The target is large ribosomal subunit protein uL30 from Acidimicrobiales.

Target sequence: MTPARSRSGASADAQAALRVTQVRSSASTKPKHRGTLRALGLRGVGRSRVLPDRPDVRGMIARVPHLVEVTEASAEELASEREKIEAVRATHRAAERRATTPGGTT

Starting nanobody, numbered sequentially along the chain: QVQLQESGGGLVQAGGSLRLSCAASGITISTNSMAWYRQTPGKQRERIAIILPDGDTYYVDSVKGRFTISRDDAKNTMYLQMNSLIPEDTAVYYCNLMYINEDSLNFFWGRGTQVTVSS

Backbone model:
């Protein structure tokens, strides 16, 4: 059997990303479940994150399967989410520079 | 190799009951989280009940008290007992298994079974 198999028609490899959505409130859950949601970057029902399909992420999902829903996401979607996060951070840095630089605001 | 097959759907009058079954082959259900989803036309698929490996169960508010998820480990089959059905329960119901191994997380889905509740 050929070891270099194409994945374009079947995908279950470590390069796939995961979309994790919080679907139940953490308000009545144990502190460790809230910590797991925090580590996943989930801060409320309806909130989602795109995360790499890595052992640590899978372990966190396994601890809180009743609090989240998981769908497949592509590596491209993961990169896009990271770009959005960095764009927001860059916007905040630019706003801070304008707030601290007299006469630099247009 | 992994197959999930739903059965037990159909047409039922409001106030009636149905029991859905999901028979699994190629995978053991007792060591995995399993769930029932439903989908109505024009809406996204909704998870309505989940059963964990330890047997704990959770429901969305709209079915709590009326629906009961369970499993029979010897038959490798999950069930959804649906009581006090209302027309809003009309949907295609899907069986789902989330499998985690050392390489990836995989989702397995049944093909769905139609439940229609007439008033």
């Amino acid at each position: 059997m050929t070891p270099a198999r194409s994945r374009s028609g079947a995908s279950a490899d470590a390069q796939a990303a995961l979309r994790v959505t919080q679907v139940r409130s953490s308000a009545s859950t144990k502190p460790k479940h809230r910590g797991t949601l925090r580590a996943l970057g989930l801060r409320g029902v309806g909130r989602s994150r795109v995360l790499p399909d890595r052992p640590d992420v899978r372990g966190m999902i396994a601890r809180v399967p009743h609090l989240v829903e998981v769908t497949e996401a592509s590596a491209e979607e993961l990169a896009s989410e990271r770009e959005k996060i960095e764009a927001v951070r860059a916007t905040h840095r630019a706003a801070e520079r304008r707030a601290t630089t007299p006469g630099g605001t247009t | 190799q992994v197959q999930l097959q739903e059965s037990g759907g159909g047409l039922v009058q409001a106030g009636g009951s149905l029991r859905l079954s999901c028979a699994a082959s190629g995978i053991t259900i007792s060591t995995n989280s399993m769930a029932w989803y439903r989908q109505t036309p024009g809406k996204q698929r909704e998870r309505i009940a989940i059963i964990l490996p330890d047997g704990d169960t959770y429901y969305v508010d709209s079915v709590k008290g009326r629906f009961t998820i369970s499993r029979d480990d010897a038959k490798n089959t999950m069930y959804l007992q649906m009581n006090s059905l209302i027309p809003e329960d009309t949907a295609v119901y899907y069986c789902n298994l989330m499998y985690i191994n050392e390489d990836s997380l995989n989702f397995f889905w049944g093909r769905g079974t139609q439940v229609t509740v007439s008033s």

Every structure here, and every gain, loss or tie, was estimated by computation rather than measured.

## Round 1: Asp103Leu/Ser104Asp

Both mutations fell in the nanobody's CDR3 loop, where Asp103 grazed target Arg58 and Ser104 lay lightly against target Asp53 and Arg58. The variant ranked far worse than the starting design, which remained the running best.

It had no reliable placement on the target. An aspartate at 104 may have been repelled by target Asp53, though removing the acid near target Arg58 could also have hurt.

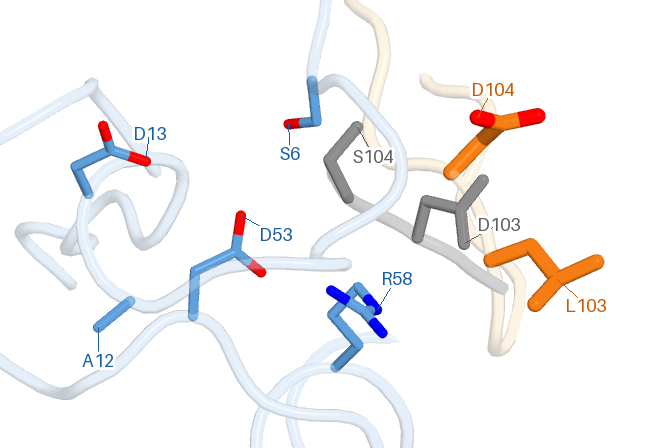
Asp103Leu/Ser104Asp near target Asp53 and Arg58, with old side chains in gray, new ones in orange and target residues in blue. Dashes in these pictures mark polar contacts in a single prediction; the description keeps to bonds found in a majority of the models.

## Round 2: Asn101Glu/Asp103Glu

In CDR3, Asn101 made a backbone hydrogen bond to target Arg58, the residue Asp103 only brushed. With glutamate at both positions, the modelled interface deteriorated sharply, and the pair was dropped.

The binding geometry became uncertain. Extra acid near an arginine sounds attractive, but this made three consecutive glutamates in the loop, which may have repelled one another.

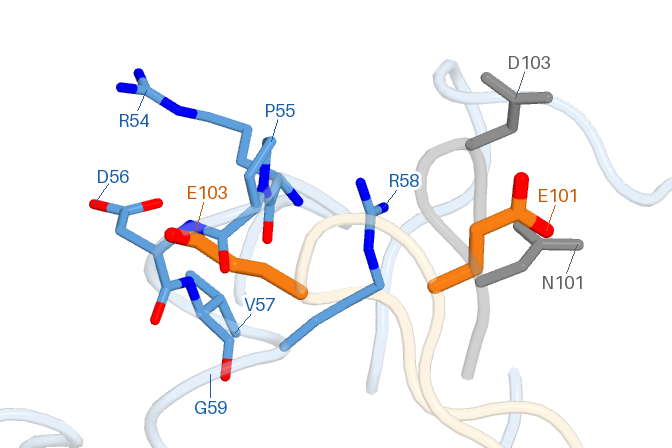
Asn101Glu/Asp103Glu laid onto the earlier pose, near target Asp56, Arg58 and Gly59.

## Round 3: Ser104Gly

This mutation removed the small side chain of Ser104, a marginal neighbor of target Asp53 and Arg58. The result was inferior by the score and was not kept.

No convincing pose emerged. Glycine gives a backbone more freedom, which may have been unhelpful in this particular version of the loop.

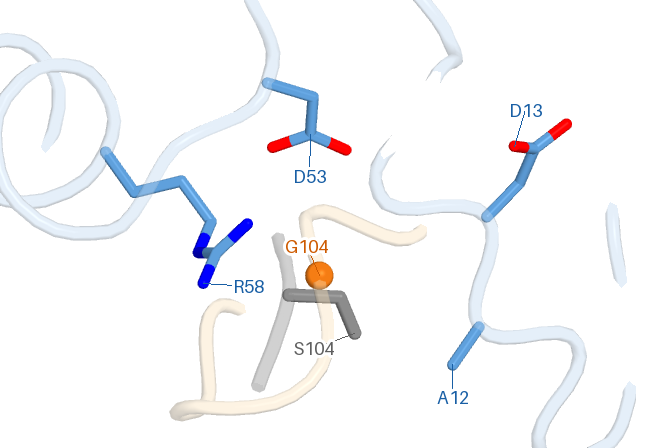
Ser104Gly beside target Asp53 and Arg58.

## Round 4: Ser33Lys/Tyr58Leu

Ser33 in CDR1 just reached target Pro65, while the nanobody's Tyr58 in CDR2 rested against target Arg24 and His66. The double mutant was expected to be a much weaker binder, so the starting design stayed.

Its position on the target was unresolved. Leucine lacks the flat ring that suits arginine and histidine neighbors, and lysine needs more room than serine, so either change could have been responsible.

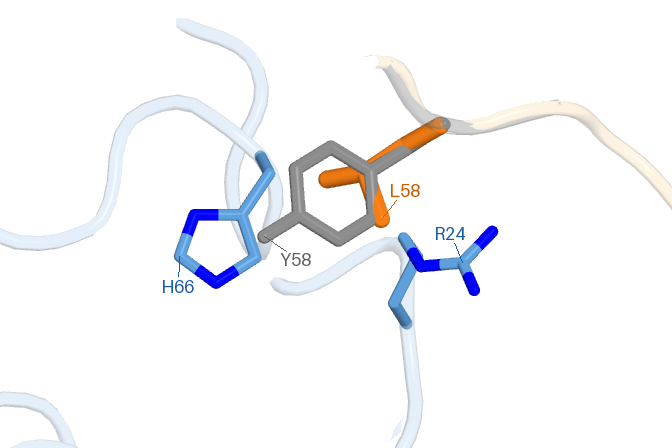
Tyr58Leu laid onto the earlier pose, with target Arg24 and His66.

## Round 5: Asn101Ser

Here Asn101, with its backbone hydrogen bond to target Arg58, was shortened to serine. The modelled interface improved, and this design became the running best.

Ser101 kept that bond, and the nanobody's framework residue Tyr37 gained a hydrogen bond to target Glu69. A smaller side chain may have let CDR3 settle more comfortably, although the local contacts did not explain the gain.

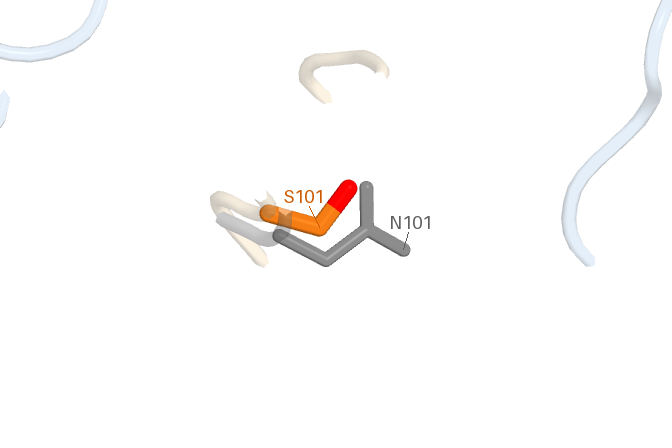
Asn101Ser, with no target residue close enough to be drawn.

## Round 6: Phe108His

Phe108, late in CDR3, had no lasting contact with the target. Histidine in its place ranked far worse than the running best and was discarded.

The complex could no longer be modelled with confidence. Since there was no steady contact to lose, the phenylalanine may have been supporting the nanobody's own loop, a job less suited to a smaller, more polar ring.

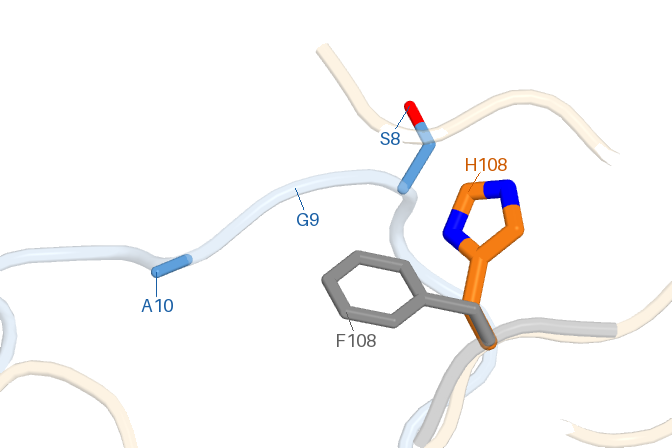
Phe108His laid onto the earlier pose, near target Ser8, Gly9 and Ala10.

## Round 7: Ser104Pro/Phe107Leu

Ser104 sat at the fringe of target Asp53 and Arg58, and Phe107, also in CDR3, leaned on target Val70 in a strand. By the score, the variant was far inferior, and neither mutation was retained.

There was no trustworthy pose to inspect. Proline restricts the backbone and could have distorted the loop just before the nanobody's Leu105, but its effect was not tested alone.

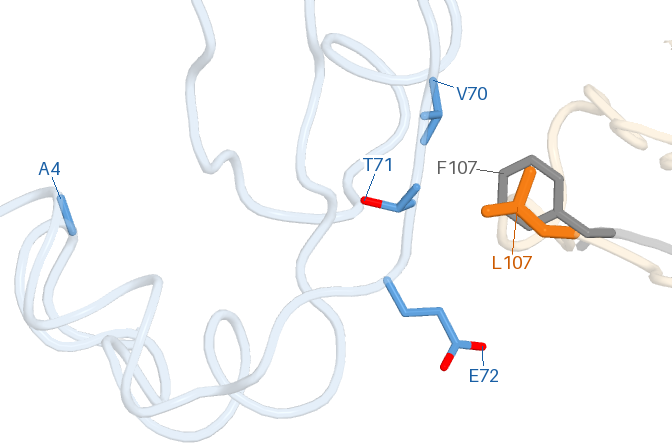
Phe107Leu near target Val70, Thr71 and Glu72.

## Round 8: Ile50Val/Leu105Ile

Ile50 in CDR2 touched target His66. Leu105 in CDR3 nestled against target Leu18, Arg58, Ile61 and Val70, and made a backbone hydrogen bond to target Asp53. These two conservative mutations gave what was expected to be a far weaker binder, and both were left behind.

The model found no dependable arrangement. Isoleucine branches closer to the backbone than leucine and may have fitted this largely hydrophobic patch poorly, while valine shortened the reach of position 50.

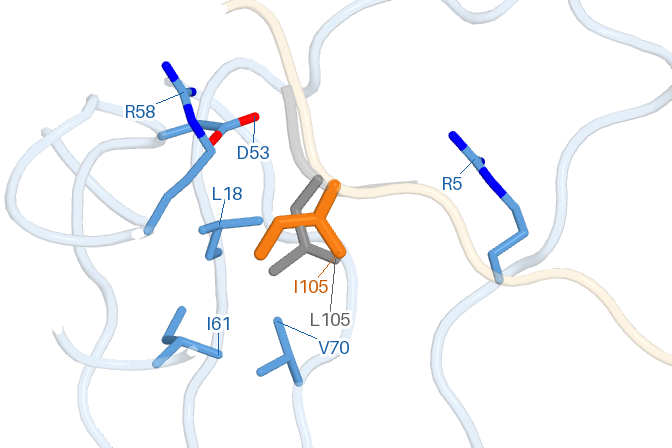
Leu105Ile among target Leu18, Asp53, Arg58, Ile61 and Val70.

## Round 9: Ile100Tyr/Phe108Tyr

Ile100 in CDR3 lay against Arg58 and Ala62 on a target helix, whereas Phe108 had no steady partner on the target. With two tyrosines, the modelled interface deteriorated greatly, leaving the running best unchanged.

The docking was too uncertain to show new contacts. A ring at 100 might have crowded the helix, and a hydroxyl at 108 might have disturbed the loop's own packing.

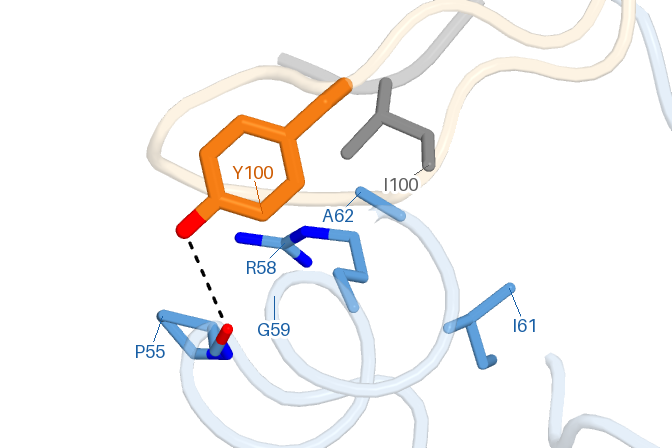
Ile100Tyr beside target Arg58, Ile61 and Ala62.

## Round 10: Ile100Phe

This time Ile100 was changed alone, putting phenylalanine at its contact with target Arg58 and Ala62. The mutant ranked far worse and was set aside.

Again the pose was unreliable. Phenylalanine is hydrophobic like isoleucine, so the likely problem was shape, with this spot on the helix suiting a compact side chain better than a broad ring.

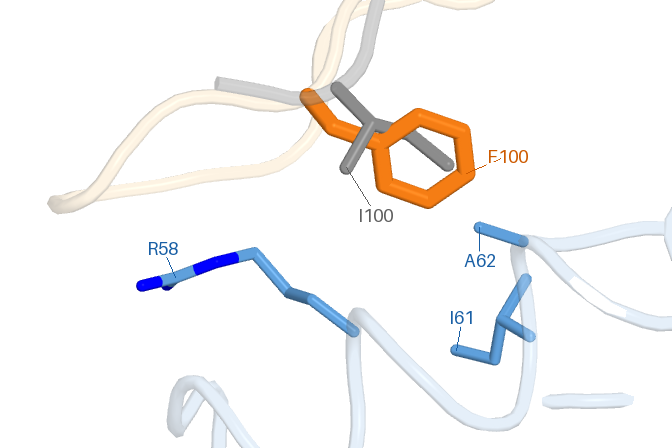
Ile100Phe with target Arg58, Ile61 and Ala62.

## Round 11: Glu102Trp/Asn106Phe

Within CDR3, Glu102 formed a backbone hydrogen bond to target Arg58, and Asn106 made no consistent contact. The aromatic pair was inferior by the score and went no further.

Trp102 preserved the backbone bond, and Phe106 picked up packing against target Arg7. However, the nanobody's Leu105 lost its backbone hydrogen bond to target Asp53, which suggests that the new contact did not make up for a disturbance at the heart of the interface.

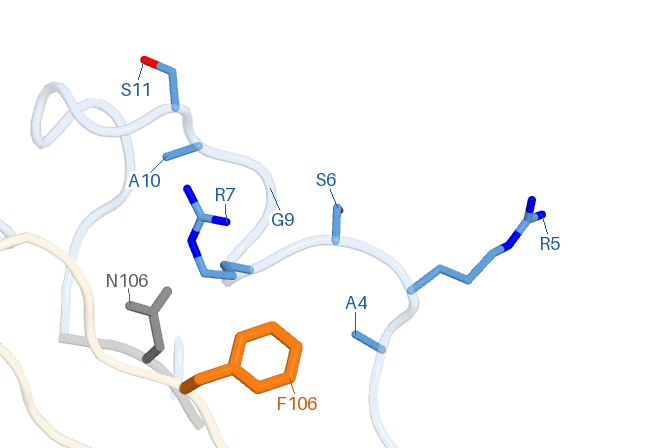
Asn106Phe near target Arg5, Ser6 and Arg7.

## Round 12: Tyr58Ala/Leu105Asp

The nanobody's Tyr58 covered target Arg24 and His66, and its Leu105 occupied the patch around target Leu18, Ile61 and Val70. Replacing both was expected to make a much weaker binder, and the running best stood.

No credible pose remained. Alanine removed the ring, while aspartate put a charge among hydrophobic residues and near target Asp53. Either could plausibly account for the loss.

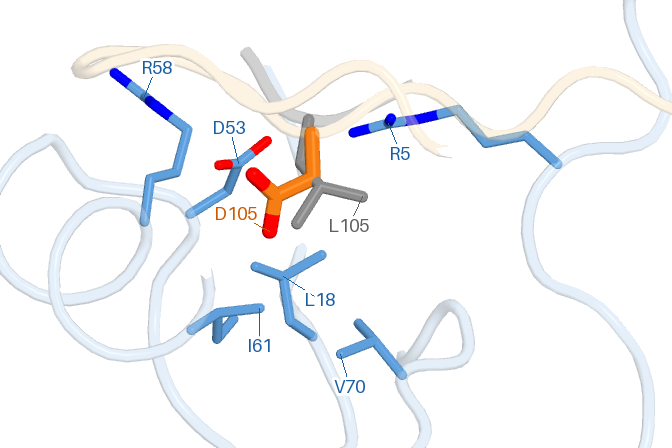
Leu105Asp laid onto the earlier pose, among target Leu18, Asp53, Arg58, Ile61 and Val70.

## Round 13: Ile100Gln/Leu105Glu

These mutations made two nonpolar CDR3 residues polar: Ile100, against target Arg58 and Ala62, and Leu105, against target Leu18, Arg58, Ile61 and Val70. The modelled interface deteriorated severely, so both were rejected.

The nanobody had no well-defined position. Polar groups are costly to bury without partners, and nearby target Arg58 apparently could not compensate.

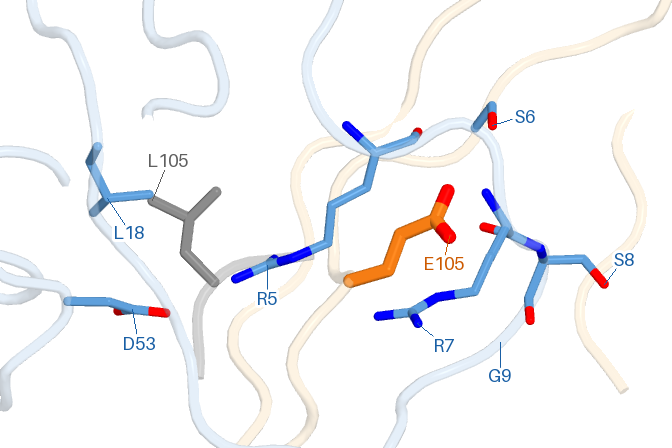
Leu105Glu laid onto the earlier pose, near target Arg5, Leu18 and Asp53.

## Round 14: Ser33Thr/Tyr58Asn

Ser33 had only a glancing contact with target Pro65, while the nanobody's Tyr58 lay across target Arg24 and His66. This combination ranked far worse and was not adopted.

Its pose was also in doubt. Like leucine and alanine, asparagine could not supply an aromatic face at 58. That is a plausible common cause, though each of those variants carried a second mutation.

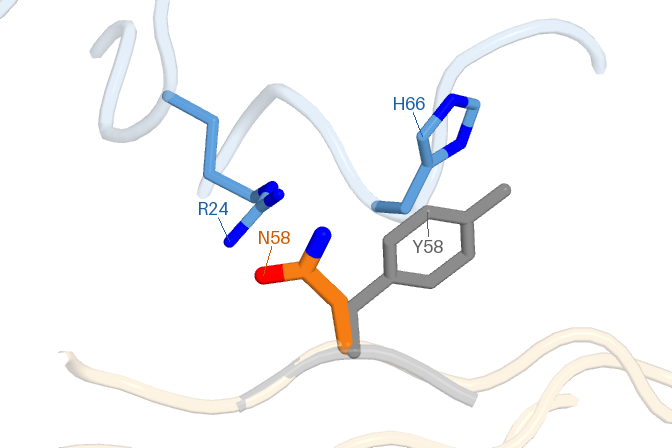
Tyr58Asn laid onto the earlier pose, with target Arg24 and His66.

## Round 15: Ser104Val/Leu105Tyr

Two adjacent CDR3 residues grew larger: Ser104, which skimmed target Asp53 and Arg58, and Leu105, which fitted against target Leu18, Arg58, Ile61 and Val70. The design was far inferior by the score, and the running best held.

It could not be placed confidently. Tyrosine may have been too large for the leucine's niche, or branched valine may have strained the loop.

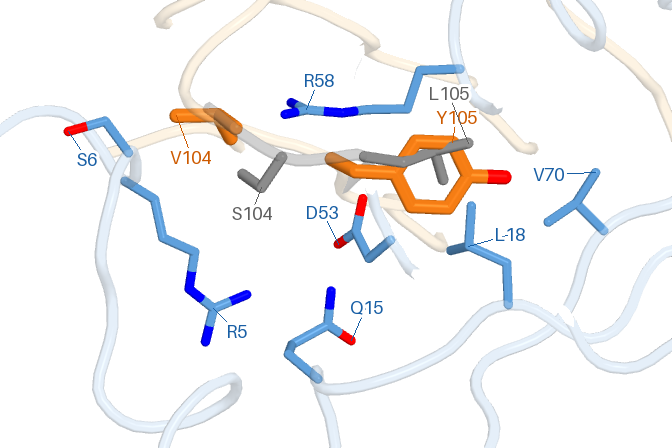
Ser104Val/Leu105Tyr near target Leu18, Asp53, Arg58 and Val70.

## Round 16: Ser33Arg/Ser101Thr

Ser33 sat at the edge of target Pro65, and Ser101 held the backbone hydrogen bond to target Arg58. The variant was expected to be a far weaker binder and was not carried forward.

Arg33 packed against target Pro65 and Thr101 kept the backbone bond, but the pose shifted and the nanobody's Tyr58 came away from target Arg24. The long arginine may have pushed the partners out of register, although threonine could have contributed.

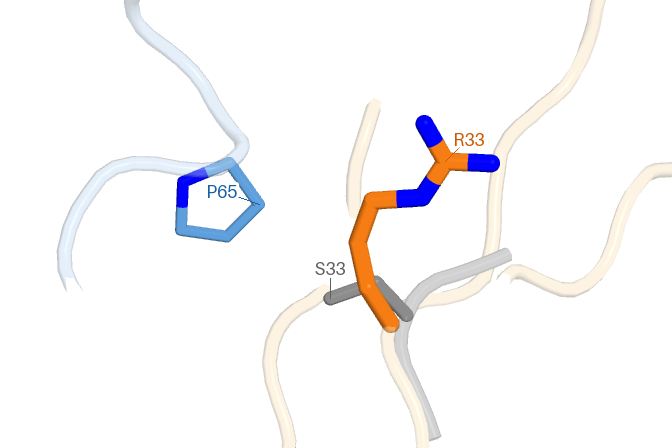
Ser33Arg next to target Pro65.

## Round 17: Asp103Glu/Asn106Arg

Both positions were peripheral, with Asp103 just reaching target Arg58 and Asn106 lacking any regular contact. The pair ranked better and joined Ser101 in the new running best.

Glu103 still only grazed target Arg58, and Arg106 found no steady partner, but the nanobody's framework Arg47 gained packing against target Glu69. The benefit may have been indirect, perhaps through the loop's shape or charge balance. Glu103 had also appeared in round 2, which hints that Glu101 was the problem there.

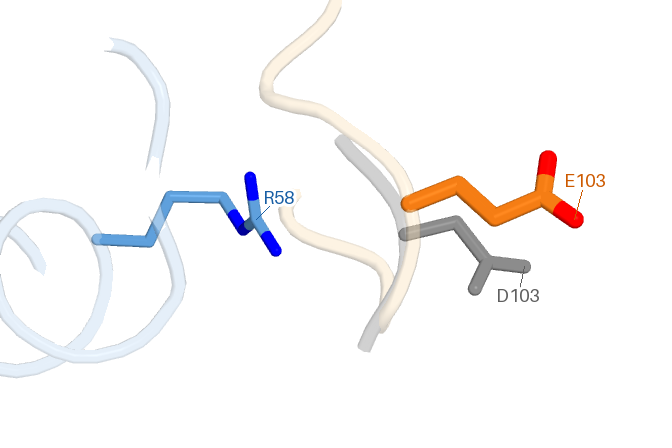
Asp103Glu beside target Arg58.

## Round 18: Ser104Gly/Phe107Leu

Ser104 remained in faint contact with target Asp53 and Arg58, while Phe107 now rested on target Val70 and Thr71. The double mutant was superior by the score and took over as the running best.

Gly104 stayed marginal, Leu107 only brushed target Val70 and Thr71, and the nanobody's Tyr37 lost its hydrogen bond to target Glu69, so the contacts did not explain the improvement. Gly104 had lost on its own and Leu107 had lost alongside proline. Their value apparently depended on each other or on the mutations adopted since.

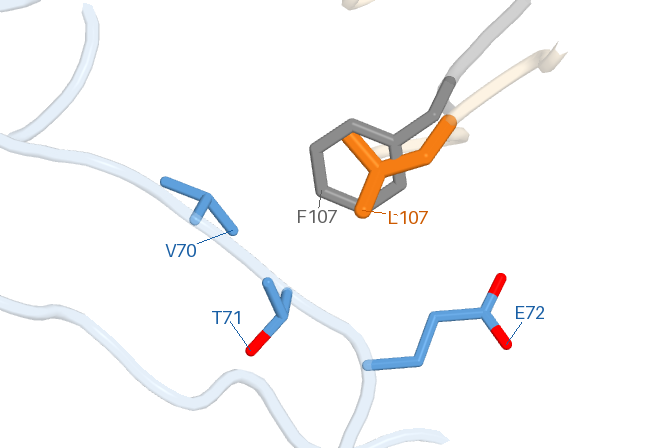
Phe107Leu with target Val70, Thr71 and Glu72.

## Round 19: Leu52Lys/Tyr59Leu

In CDR2, Leu52 lay against target Pro65, and Tyr59 made a backbone hydrogen bond to target Arg24. The variant ranked about the same, so the running best was retained.

Lys52 still packed on target Pro65, probably through the hydrocarbon part of its side chain, while Leu59 kept only a slight contact with target Arg24. Both positions may be tolerant, or the effects may have cancelled.

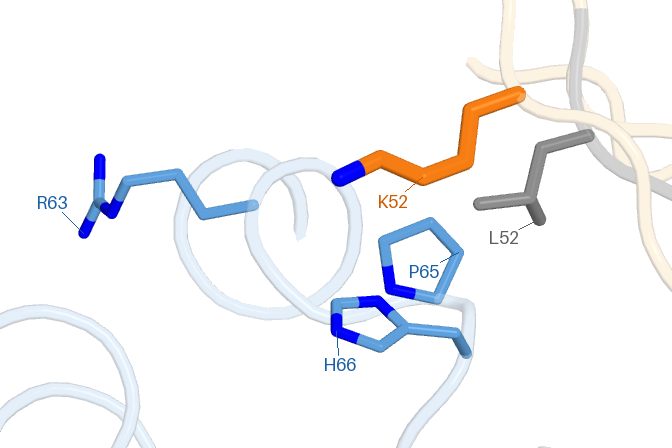
Leu52Lys near target Arg63, Pro65 and His66.

## The resulting design and what the target wants

The best design came from round 18 and carried Asn101Ser/Asp103Glu/Ser104Gly/Asn106Arg/Phe107Leu, all in CDR3. It ranked far better than the start, with a moderately confident predicted interface.

Final sequence: QVQLQESGGGLVQAGGSLRLSCAASGITISTNSMAWYRQTPGKQRERIAIILPDGDTYYVDSVKGRFTISRDDAKNTMYLQMNSLIPEDTAVYYCNLMYISEEGLRLFWGRGTQVTVSS

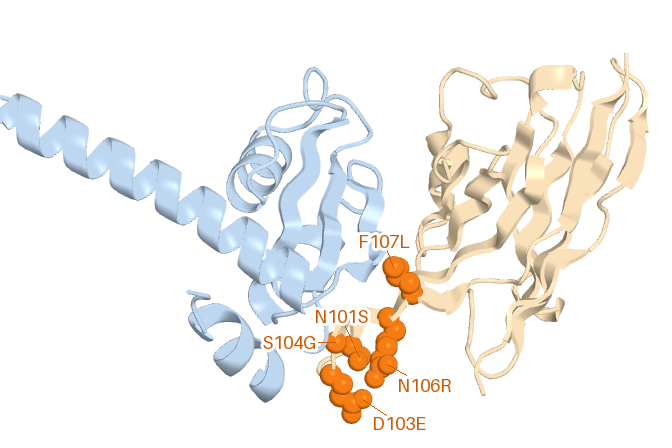
The whole final complex, with the target in pale blue, the nanobody in pale orange and side chains that differ from the start as orange spheres.

The predictions favor compact hydrophobic CDR3 side chains against the target's helix and neighboring strands. That means Leu105 on target Leu18, Arg58, Ile61 and Val70, Ile100 on target Arg58 and Ala62, and Met98 on target Ile61. Backbone hydrogen bonds complete this patch, from binder positions 101 and 102 to target Arg58 and from 105 to target Asp53. Small serine was preferred at 101.

Elsewhere, the predictions favor keeping the binder's aromatic Tyr58 against target Arg24 and His66, and nonpolar surface at binder positions 50 and 52 against target Pro65. Framework Tyr37 and Arg47, never varied, both met target Glu69, and Arg47 also hydrogen-bonded to the backbone of target Pro65 and Val68.

The changes to avoid are aromatic rings at binder position 100 and histidine at 108. Replacing Leu105 or Tyr58, or enlarging Ser33, also looks unfavorable, though these were tested only in pairs. The predicted gains came from CDR3 side chains beside the main contacts, where a mutation's worth could depend on the rest of the loop.